The target was the polymerase beta nucleotidyltransferase domain-containing protein from Weissella.

Target sequence: MLLNLPTEKLSLNEIKQRVKSIFSQYDIKKAYIYGSYVNGNFDFTSDYDLLLDGFYGKGQPFIGHKASLRELQRKLEKALNREVDIILLSNLMSPSTNKLDEEFKQNVKRDMVLIYGE

Starting nanobody, numbered sequentially along its chain: QVQLQESGGGLVQAGGSLRVSCAASGRTSRIRDMAWFRQAPGKEREFLAAMLKTGRIYYGDSVRGRFTISRDYAKNSVDLQLDGLRPEDTAVYYCAALELPLNVRLEEEYDYWGQGTQVTVSS

Modelled complex:
């Protein structure tokens, strides 16, 4: 029987190390981690929740490059040995559409921790 | 890996209401955003509404104010309440799901689709 396929919670430094070479392959300025990883509710079933900052009028928007975003997600999941959920900073900068959306934005802005870029 | 099943369609008189529901099964942890589209015979598929994982909601211009997207936690479904129905709302209504933070209004971005549920509005 395989012992222990639950992925361990990586330290912030380990995450930074593993994602650096992956993010450098893409037009990404900064990346952040947020959610349960940061606020203490992270367990073996949790995803890494990542927020990406890039594609501000540079001719290669994430929204327009489905294959690139899927490739990036797969590389991150392999490197971090856990499922990864991606959101874009541009989604947080758009006007809120309801109270739930606004609360989500506030929570992310409060919790987010830089893992790539300056 | 993800399967979507619509329900709740049927025949209704003009001015009436229906609620259509979308249940997801399989690897639902992969689902980020869910949306409703419709397609009338001989027409292109039309965006109606989307509910993003972030809680953000978008509506199509033609249905703003009449249709309401919501999540039913008891049924673990994403629902679309159709109010003030008109004969031109007659169409097959489709649920769709997205795994990536893409443009939810564009049908070509979606990874998974249901088989659709028929809504017919009589005058």
């Amino acid at each position: 029987m395989l012992l222990n396929l639950p992925t361990e919670k990586l330290s912030l430094n380990e995450i930074k190390q593993r994602v650096k070479s992956i993010f450098s392959q893409y037009d990404i300025k900064k990346a952040y981690i947020y959610g349960s990883y940061v606020n203490g509710n992270f367990d073996f079933t949790s995803d890494y929740d990542l927020l990406l900052d890039g594609f501000y009028g540079k001719g290669q928007p994430f929204i327009g490059h489905k294959a690139s975003l899927r490739e990036l997600q797969r590389k991150l999941e392999k490197a971090l040995n856990r499922e990864v959920d991606i959101i874009l900073l541009s989604n947080l900068m758009s006007p809120s559409t309801n109270k739930l959306d606004e609360e989500f934005k506030q929570n992310v802005k409060r919790d987010m921790v830089l893992i790539y870029g300056e | 890996q993800v399967q979507l099943q619509e329900s709740g369609g049927g025949l209704v008189q003009a001015g009436g209401s229906l609620r259509v529901s979308c249940a997801a099964s399989g690897r639902t942890s992969r689902i980020r955003d869910m949306a409703w589209f419709r397609q009338a015979p001989g027409k292109e598929r039309e965006f109606l509404a989307a509910m993003l994982k972030t809680g953000r909601i978008y509506y199509g211009d033609s249905v703003r104010g009449r249709f309401t997207i919501s999540r039913d936690y008891a049924k673990n479904s994403v629902d679309l309440q159709l109010d003030g129905l008109r004969p031109e709302d007659t169409a097959v209504y489709y649920c769709a799901a997205l795994e990536l933070p893409l443009n939810v209004r564009l049908e070509e971005e979606y990874d998974y689709w249901g088989q659709g549920t028929q809504v017919t509005v009589s005058s």

All structures and effects on binding here were computed rather than measured, so they are best read as plausible estimates.

## Candidate 1: R56T

R56T made the nanobody a poorer predicted binder than the starting design. In the binder's CDR2 loop, R56 had rested against target S94 and T97, hydrogen-bonded to the P95 backbone and formed a salt bridge with D101. The variant could not be placed reliably, perhaps because threonine lacks arginine's reach and charge.

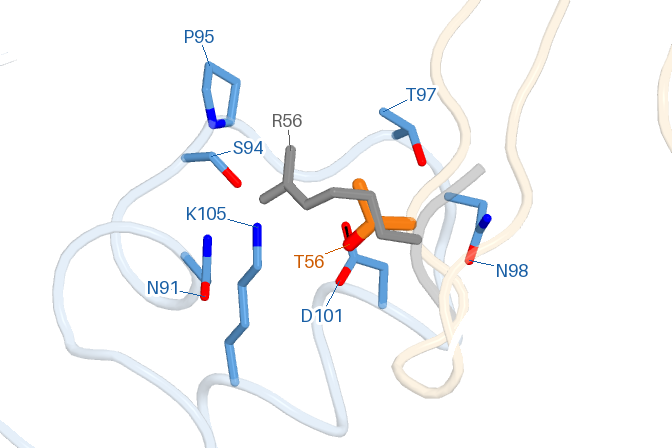
R56T near target S94, P95, T97 and D101, with the old side chain gray, the new one orange and target residues blue. Only one of the repeated predictions is pictured each time, with dashes for its possible hydrogen bonds; the description keeps to bonds found in a majority of the models.

## Candidate 2: R27N/R32P/E108I

Predicted affinity fell with R27N/R32P/E108I. In CDR1, R27 had paired with target E83, and R32 with D85 and the I86 backbone, while E108 in CDR3 only grazed target K66. No dependable complex emerged. Losing positive charge opposite an acidic patch is a plausible cause, though the substitutions were not tested separately.

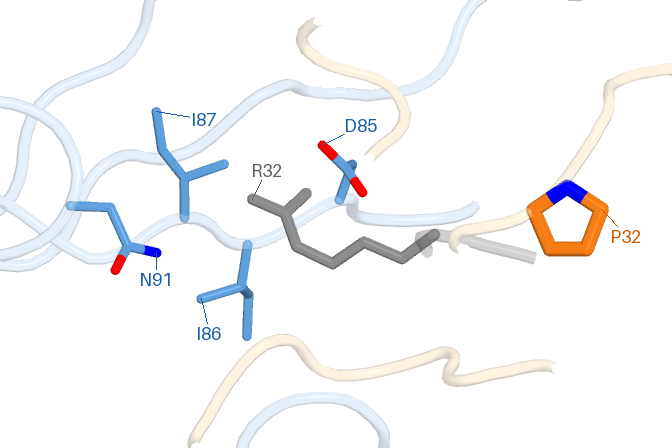
R32P overlaid on the earlier design's pose, near target D85 and I86.

## Candidate 3: R56S

R56S underperformed the starting design in silico, and its position on the target was uncertain. Like threonine, serine can form hydrogen bonds, but it is probably too short to span target S94, P95, T97 and D101 as arginine had.

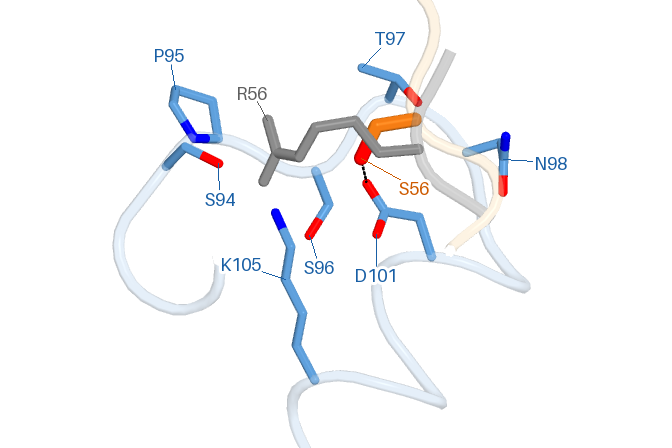
R56S beside target S94, P95, T97 and D101.

## Candidate 4: S29L/D111S

With S29L/D111S, predicted binding was weaker. Binder S29 had hydrogen-bonded to target E83, and binder D111 had formed salt bridges with K66 and R70. Leucine has no hydroxyl and serine no charge, so either loss could have mattered, but there was no trustworthy pose to inspect.

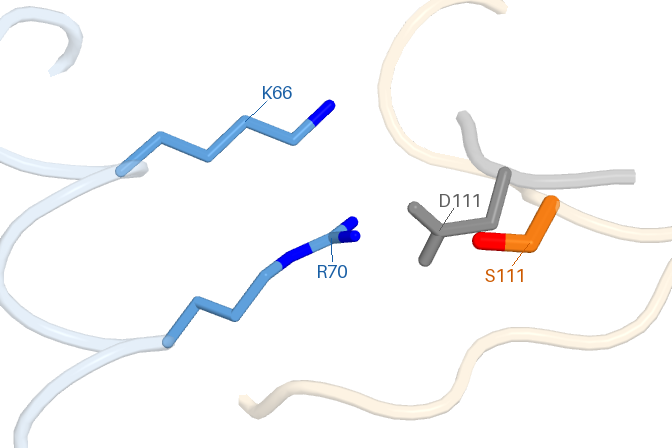
D111S opposite target K66 and R70.

## Candidate 5: I57Y

I57Y lowered predicted affinity and left the binding mode unresolved. Binder I57 had hydrogen-bonded to target T97 through its backbone, which tyrosine could also do, so that contact does not explain the result. The ring may have been too bulky.

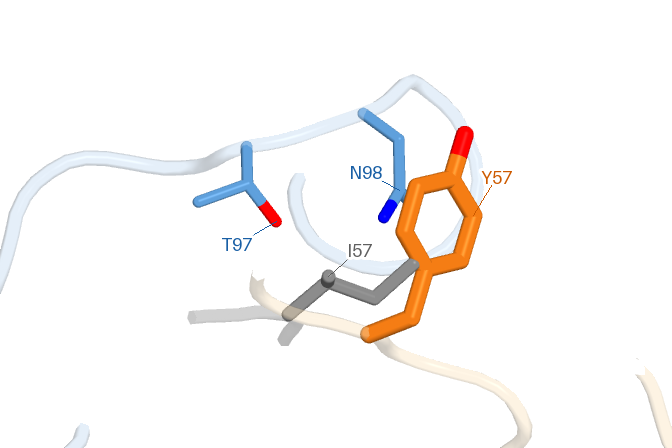
I57Y next to target T97 and N98.

## Candidate 6: R56K/L100F/L102D

R56K/L100F/L102D was a poorer predicted binder, so the starting design remained the best design so far. In CDR3, L100 had lain against target L69, R70 and Q73, and L102 against K66. Lysine preserved the charge at binder position 56, though not arginine's hydrogen-bonding geometry. With no convincing pose and several simultaneous changes, the cause stayed open.

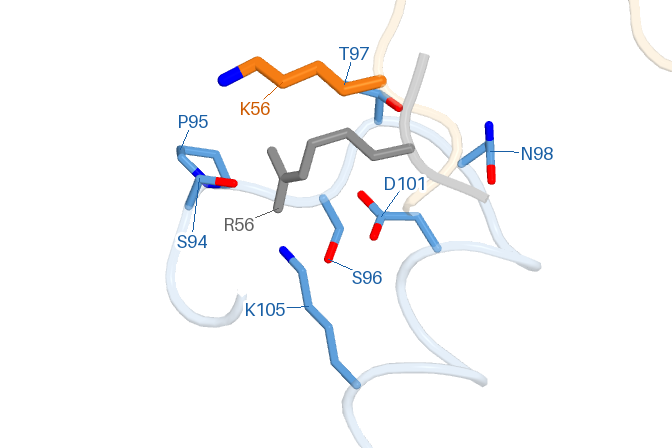
R56K near target S94, P95, T97 and D101.

## Candidate 7: G55Y/L102R

G55Y/L102R outperformed the starting design in silico and became the best design so far. Binder Y55 kept glycine's backbone hydrogen bond to target N98 and added packing against target L100, D101 and F104, a partly hydrophobic surface suited to an aromatic ring.

Binder R102 still touched target K66 and now hydrogen-bonded to its backbone, but brought positive charge close to K66 and R70. Binder E109 and D111 lost their links to K66. The new packing may have outweighed those costs, although neither substitution was tested alone.

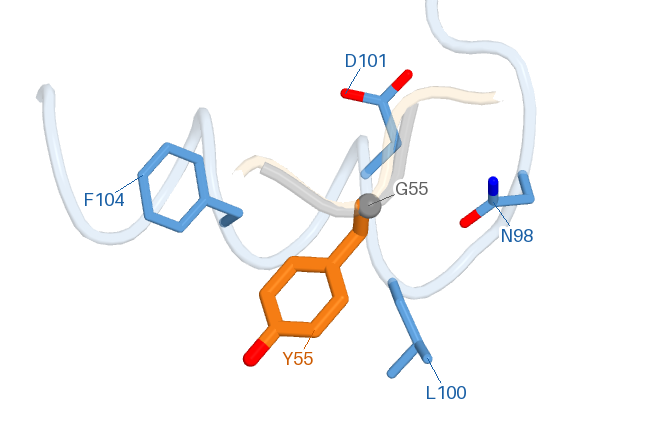
G55Y among target N98, L100, D101 and F104.

## Candidate 8: Y55G/R102G

Predicted affinity fell sharply when Y55G/R102G was applied to the new best design so far, and no reliable pose remained. The glycines removed the ring lying against target L100, D101 and F104 and the side chain lying against K66. Lost packing and floppier loops could both have contributed.

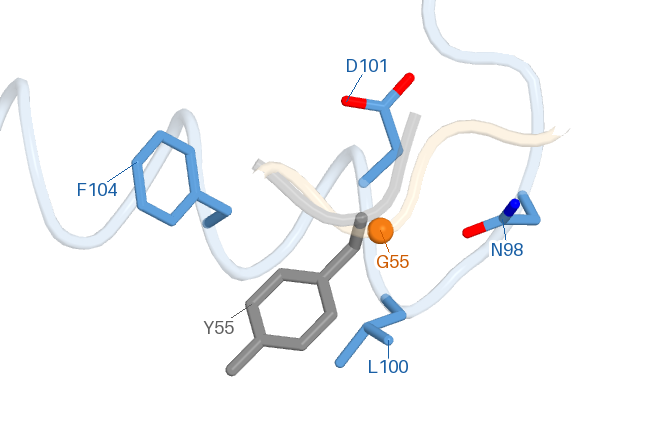
Y55G beside target N98, L100, D101 and F104.

## Candidate 9: I57T/L100Y/P101E

I57T/L100Y/P101E gave weaker predicted binding and was dropped. It did add hydrogen bonds: binder T57 to target T97 and N98, Y100 to target R70, and E101 to target N91. However, position 100 no longer leaned on target L69 and Q73, and position 101 lost L69 and I86. Binder E99 also lost its salt bridge to R70, and R102 its bond to the K66 backbone. The new polar contacts apparently did not repay these losses.

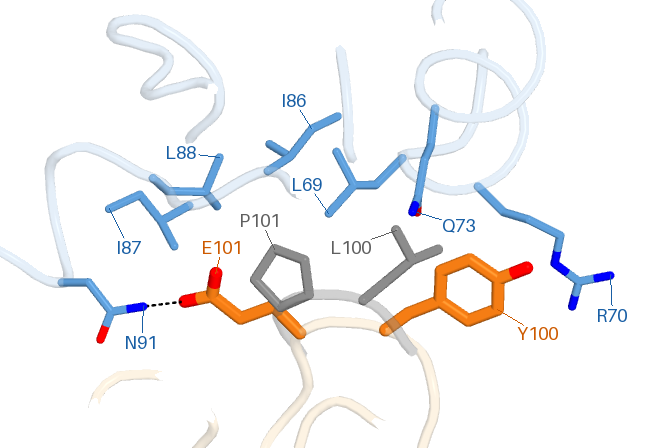
P101E and L100Y near target L69, R70, L88 and N91.

## Candidate 10: Y55L/N103L

Y55L/N103L was a far poorer predicted binder, with no settled placement. Binder N103 had made no lasting target contact, which suggests that leucine could not replace the tyrosine ring against target L100, D101 and F104. An effect of N103L on the shape of CDR3 is also possible.

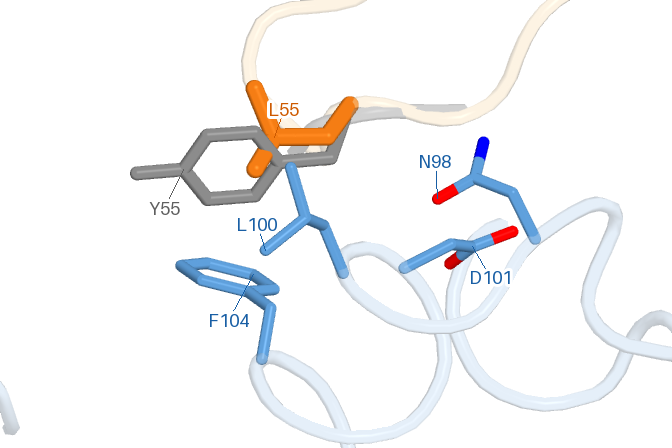
Y55L overlaid on the earlier design's pose, near target L100, D101 and F104.

## Candidate 11: T54L

T54L weakened predicted binding greatly. Binder T54 had sat against target F104. Leucine might seem a natural partner for phenylalanine, but the variant found no credible pose, hinting that threonine's small size or its hydroxyl mattered.

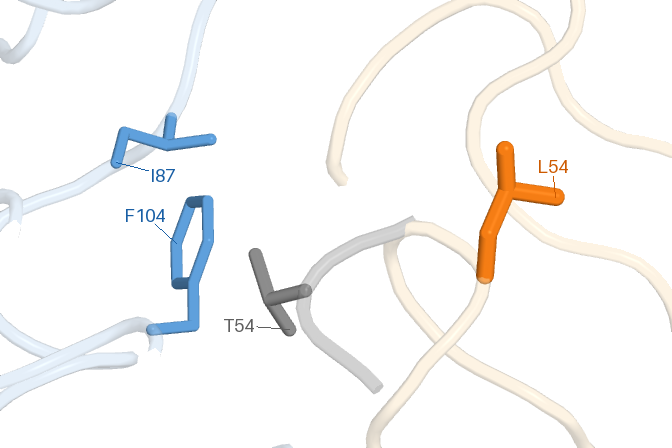
T54L overlaid on the earlier design's pose, beside target I87 and F104.

## Candidate 12: L100R

L100R underperformed by a wide margin in silico. The binder's leucine had nestled against the target helix bearing L69, R70 and Q73. Arginine's contacts could not be established, but it would probably fit that surface less well and be repelled by R70.

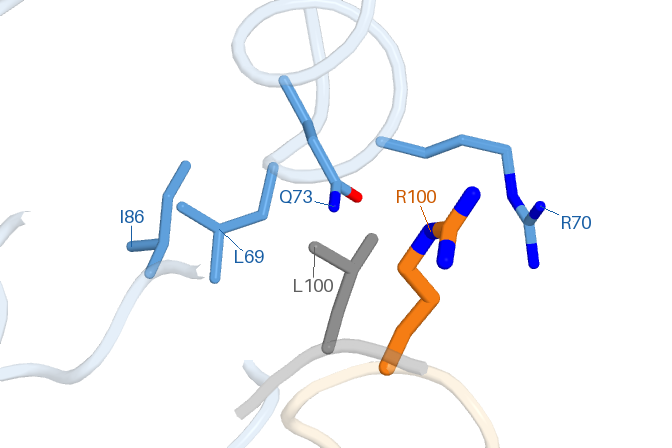
Binder L100R near target L69, R70 and Q73.

## Candidate 13: T54V

With T54V, predicted affinity dropped steeply and the pose became unreliable. Valine is about the size of threonine, so bulk beside target F104 cannot readily explain both this result and T54L. Both removed the hydroxyl, which may support the CDR2 conformation, though the target contacts showed no role for it.

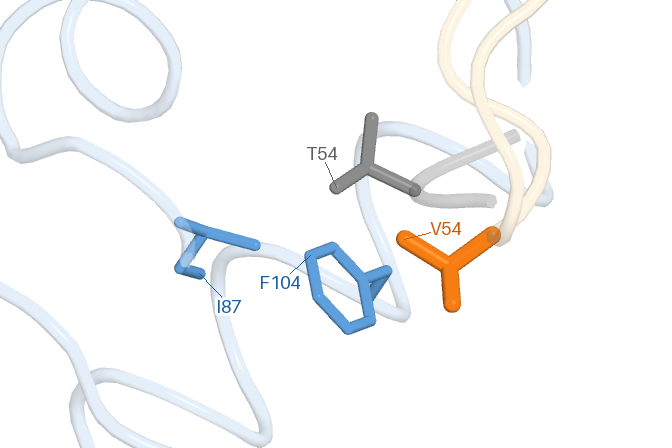
T54V beside target I87 and F104.

## Candidate 14: P101D

P101D produced a better predicted binder and was carried forward with G55Y/L102R. Proline had touched target L69, I86 and L88. Aspartate instead lay against I87, L88 and N91, hydrogen-bonding to N91 and the L88 backbone. Binder R56 gained bonds to the backbone of target L92 and S94, while R32 and R102 lost theirs to target I86 and K66.

A short carboxylate seems well suited to this target strand. Glutamate in candidate 9 had not bonded to the L88 backbone, although it came with other substitutions.

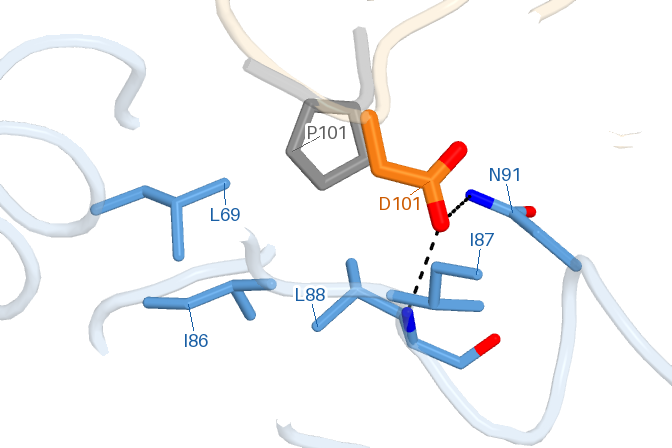
Binder P101D near target I87, L88 and N91.

## Candidate 15: I31V/I57L/E99S

Predicted affinity rose with I31V/I57L/E99S, making this the best design so far. Binder L57 kept the backbone bond to target T97 and added packing against N98. S99 traded glutamate's salt bridges with target R70 and R74 for a hydrogen bond to R70, and binder R30 lost a salt bridge to E83. Position 31 made no consistent contact before or after. The leucine may have helped, but these mixed changes do not clearly explain the gain.

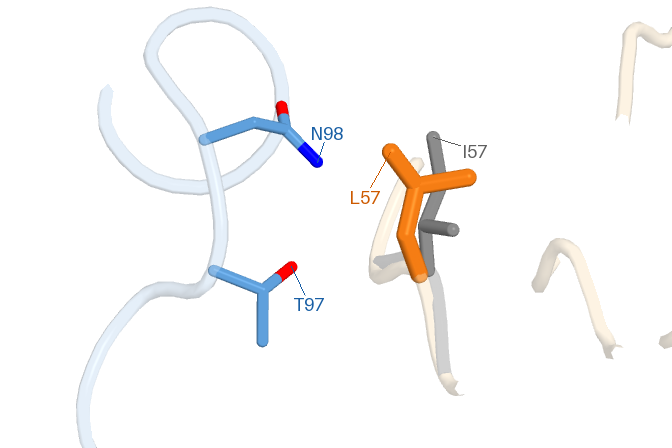
I57L next to target T97 and N98.

## Candidate 16: T54K/E109D

Predicted binding was much weaker with T54K/E109D, and no clear pose emerged. Lysine put a long, charged side chain where threonine had met target F104. Binder E109 had regained its bond to target K66, a backbone contact that aspartate could in principle keep. Earlier results make T54K the likelier cause, without proving it.

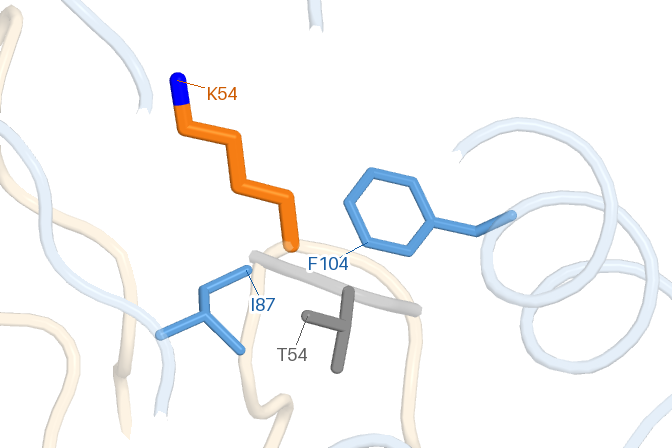
T54K overlaid on the earlier design's pose, beside target I87 and F104.

## Candidate 17: R102L/V104P

R102L/V104P outperformed the best design so far in silico and was kept. Binder R102 had touched target H65 and K66, whereas the restored leucine touched only K66, and binder L100 lost a contact with that lysine. Position 104 had no persistent target contact as valine or proline. Removing positive charge beside a basic helix or stiffening CDR3 might explain the gain, but the contacts alone do not.

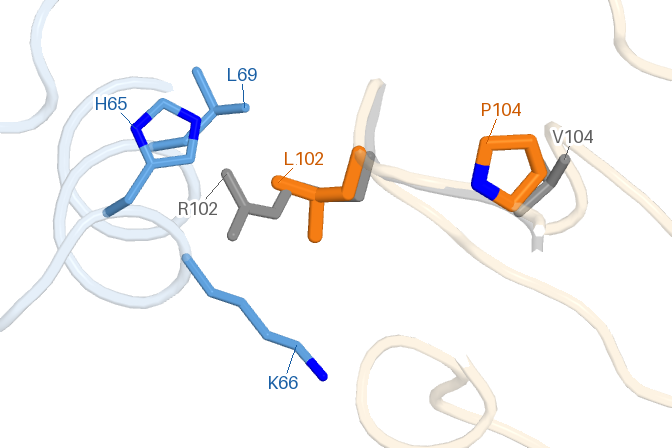
R102L and V104P with target H65, K66 and L69.

## What this target wants from a binder

Candidate 17 was the best design overall and a far better predicted binder than the start, carrying I31V/G55Y/I57L/E99S/P101D/V104P.

Final sequence: QVQLQESGGGLVQAGGSLRVSCAASGRTSRVRDMAWFRQAPGKEREFLAAMLKTYRLYYGDSVRGRFTISRDYAKNSVDLQLDGLRPEDTAVYYCAALSLDLNPRLEEEYDYWGQGTQVTVSS

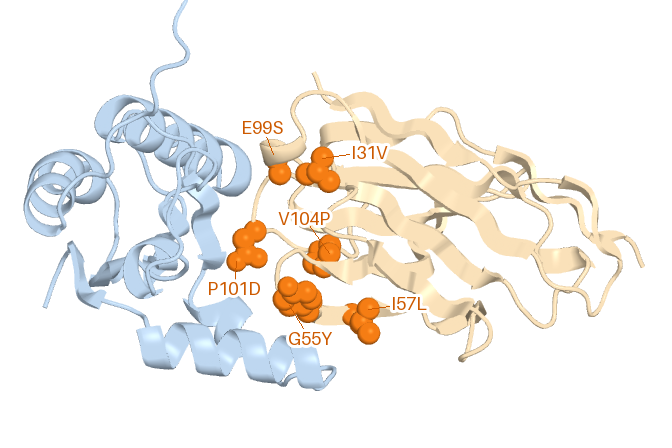
The final complex, with the target pale blue, the binder pale orange and side chains that differ from the start as orange spheres.

The predictions favor matching charges in distinct parts of the site. Binder R27, R30, R32 and K53 faced the target's acidic E83, E77 and D85, with S29 also bonding to E83, while binder D111 faced the basic K66 and R70.

In CDR2, they favor threonine at 54, tyrosine at 55 against target L100 and F104, arginine at 56 reaching the backbone of the target's S94–P95 loop, and leucine at 57. In CDR3, they favor leucines at 100 and 102 against the target helix, and aspartate at 101 for the target's L88 backbone and N91. Binder V31, Y55, L57, S99 and P104 all arrived with other substitutions, so their individual contributions are less certain.

The predictions argue against replacing binder T54, shortening R56, or placing tyrosine at 57 or arginine at 100. They also suggest caution about removing the CDR1 arginines, or adding hydrogen bonds at the expense of too much packing.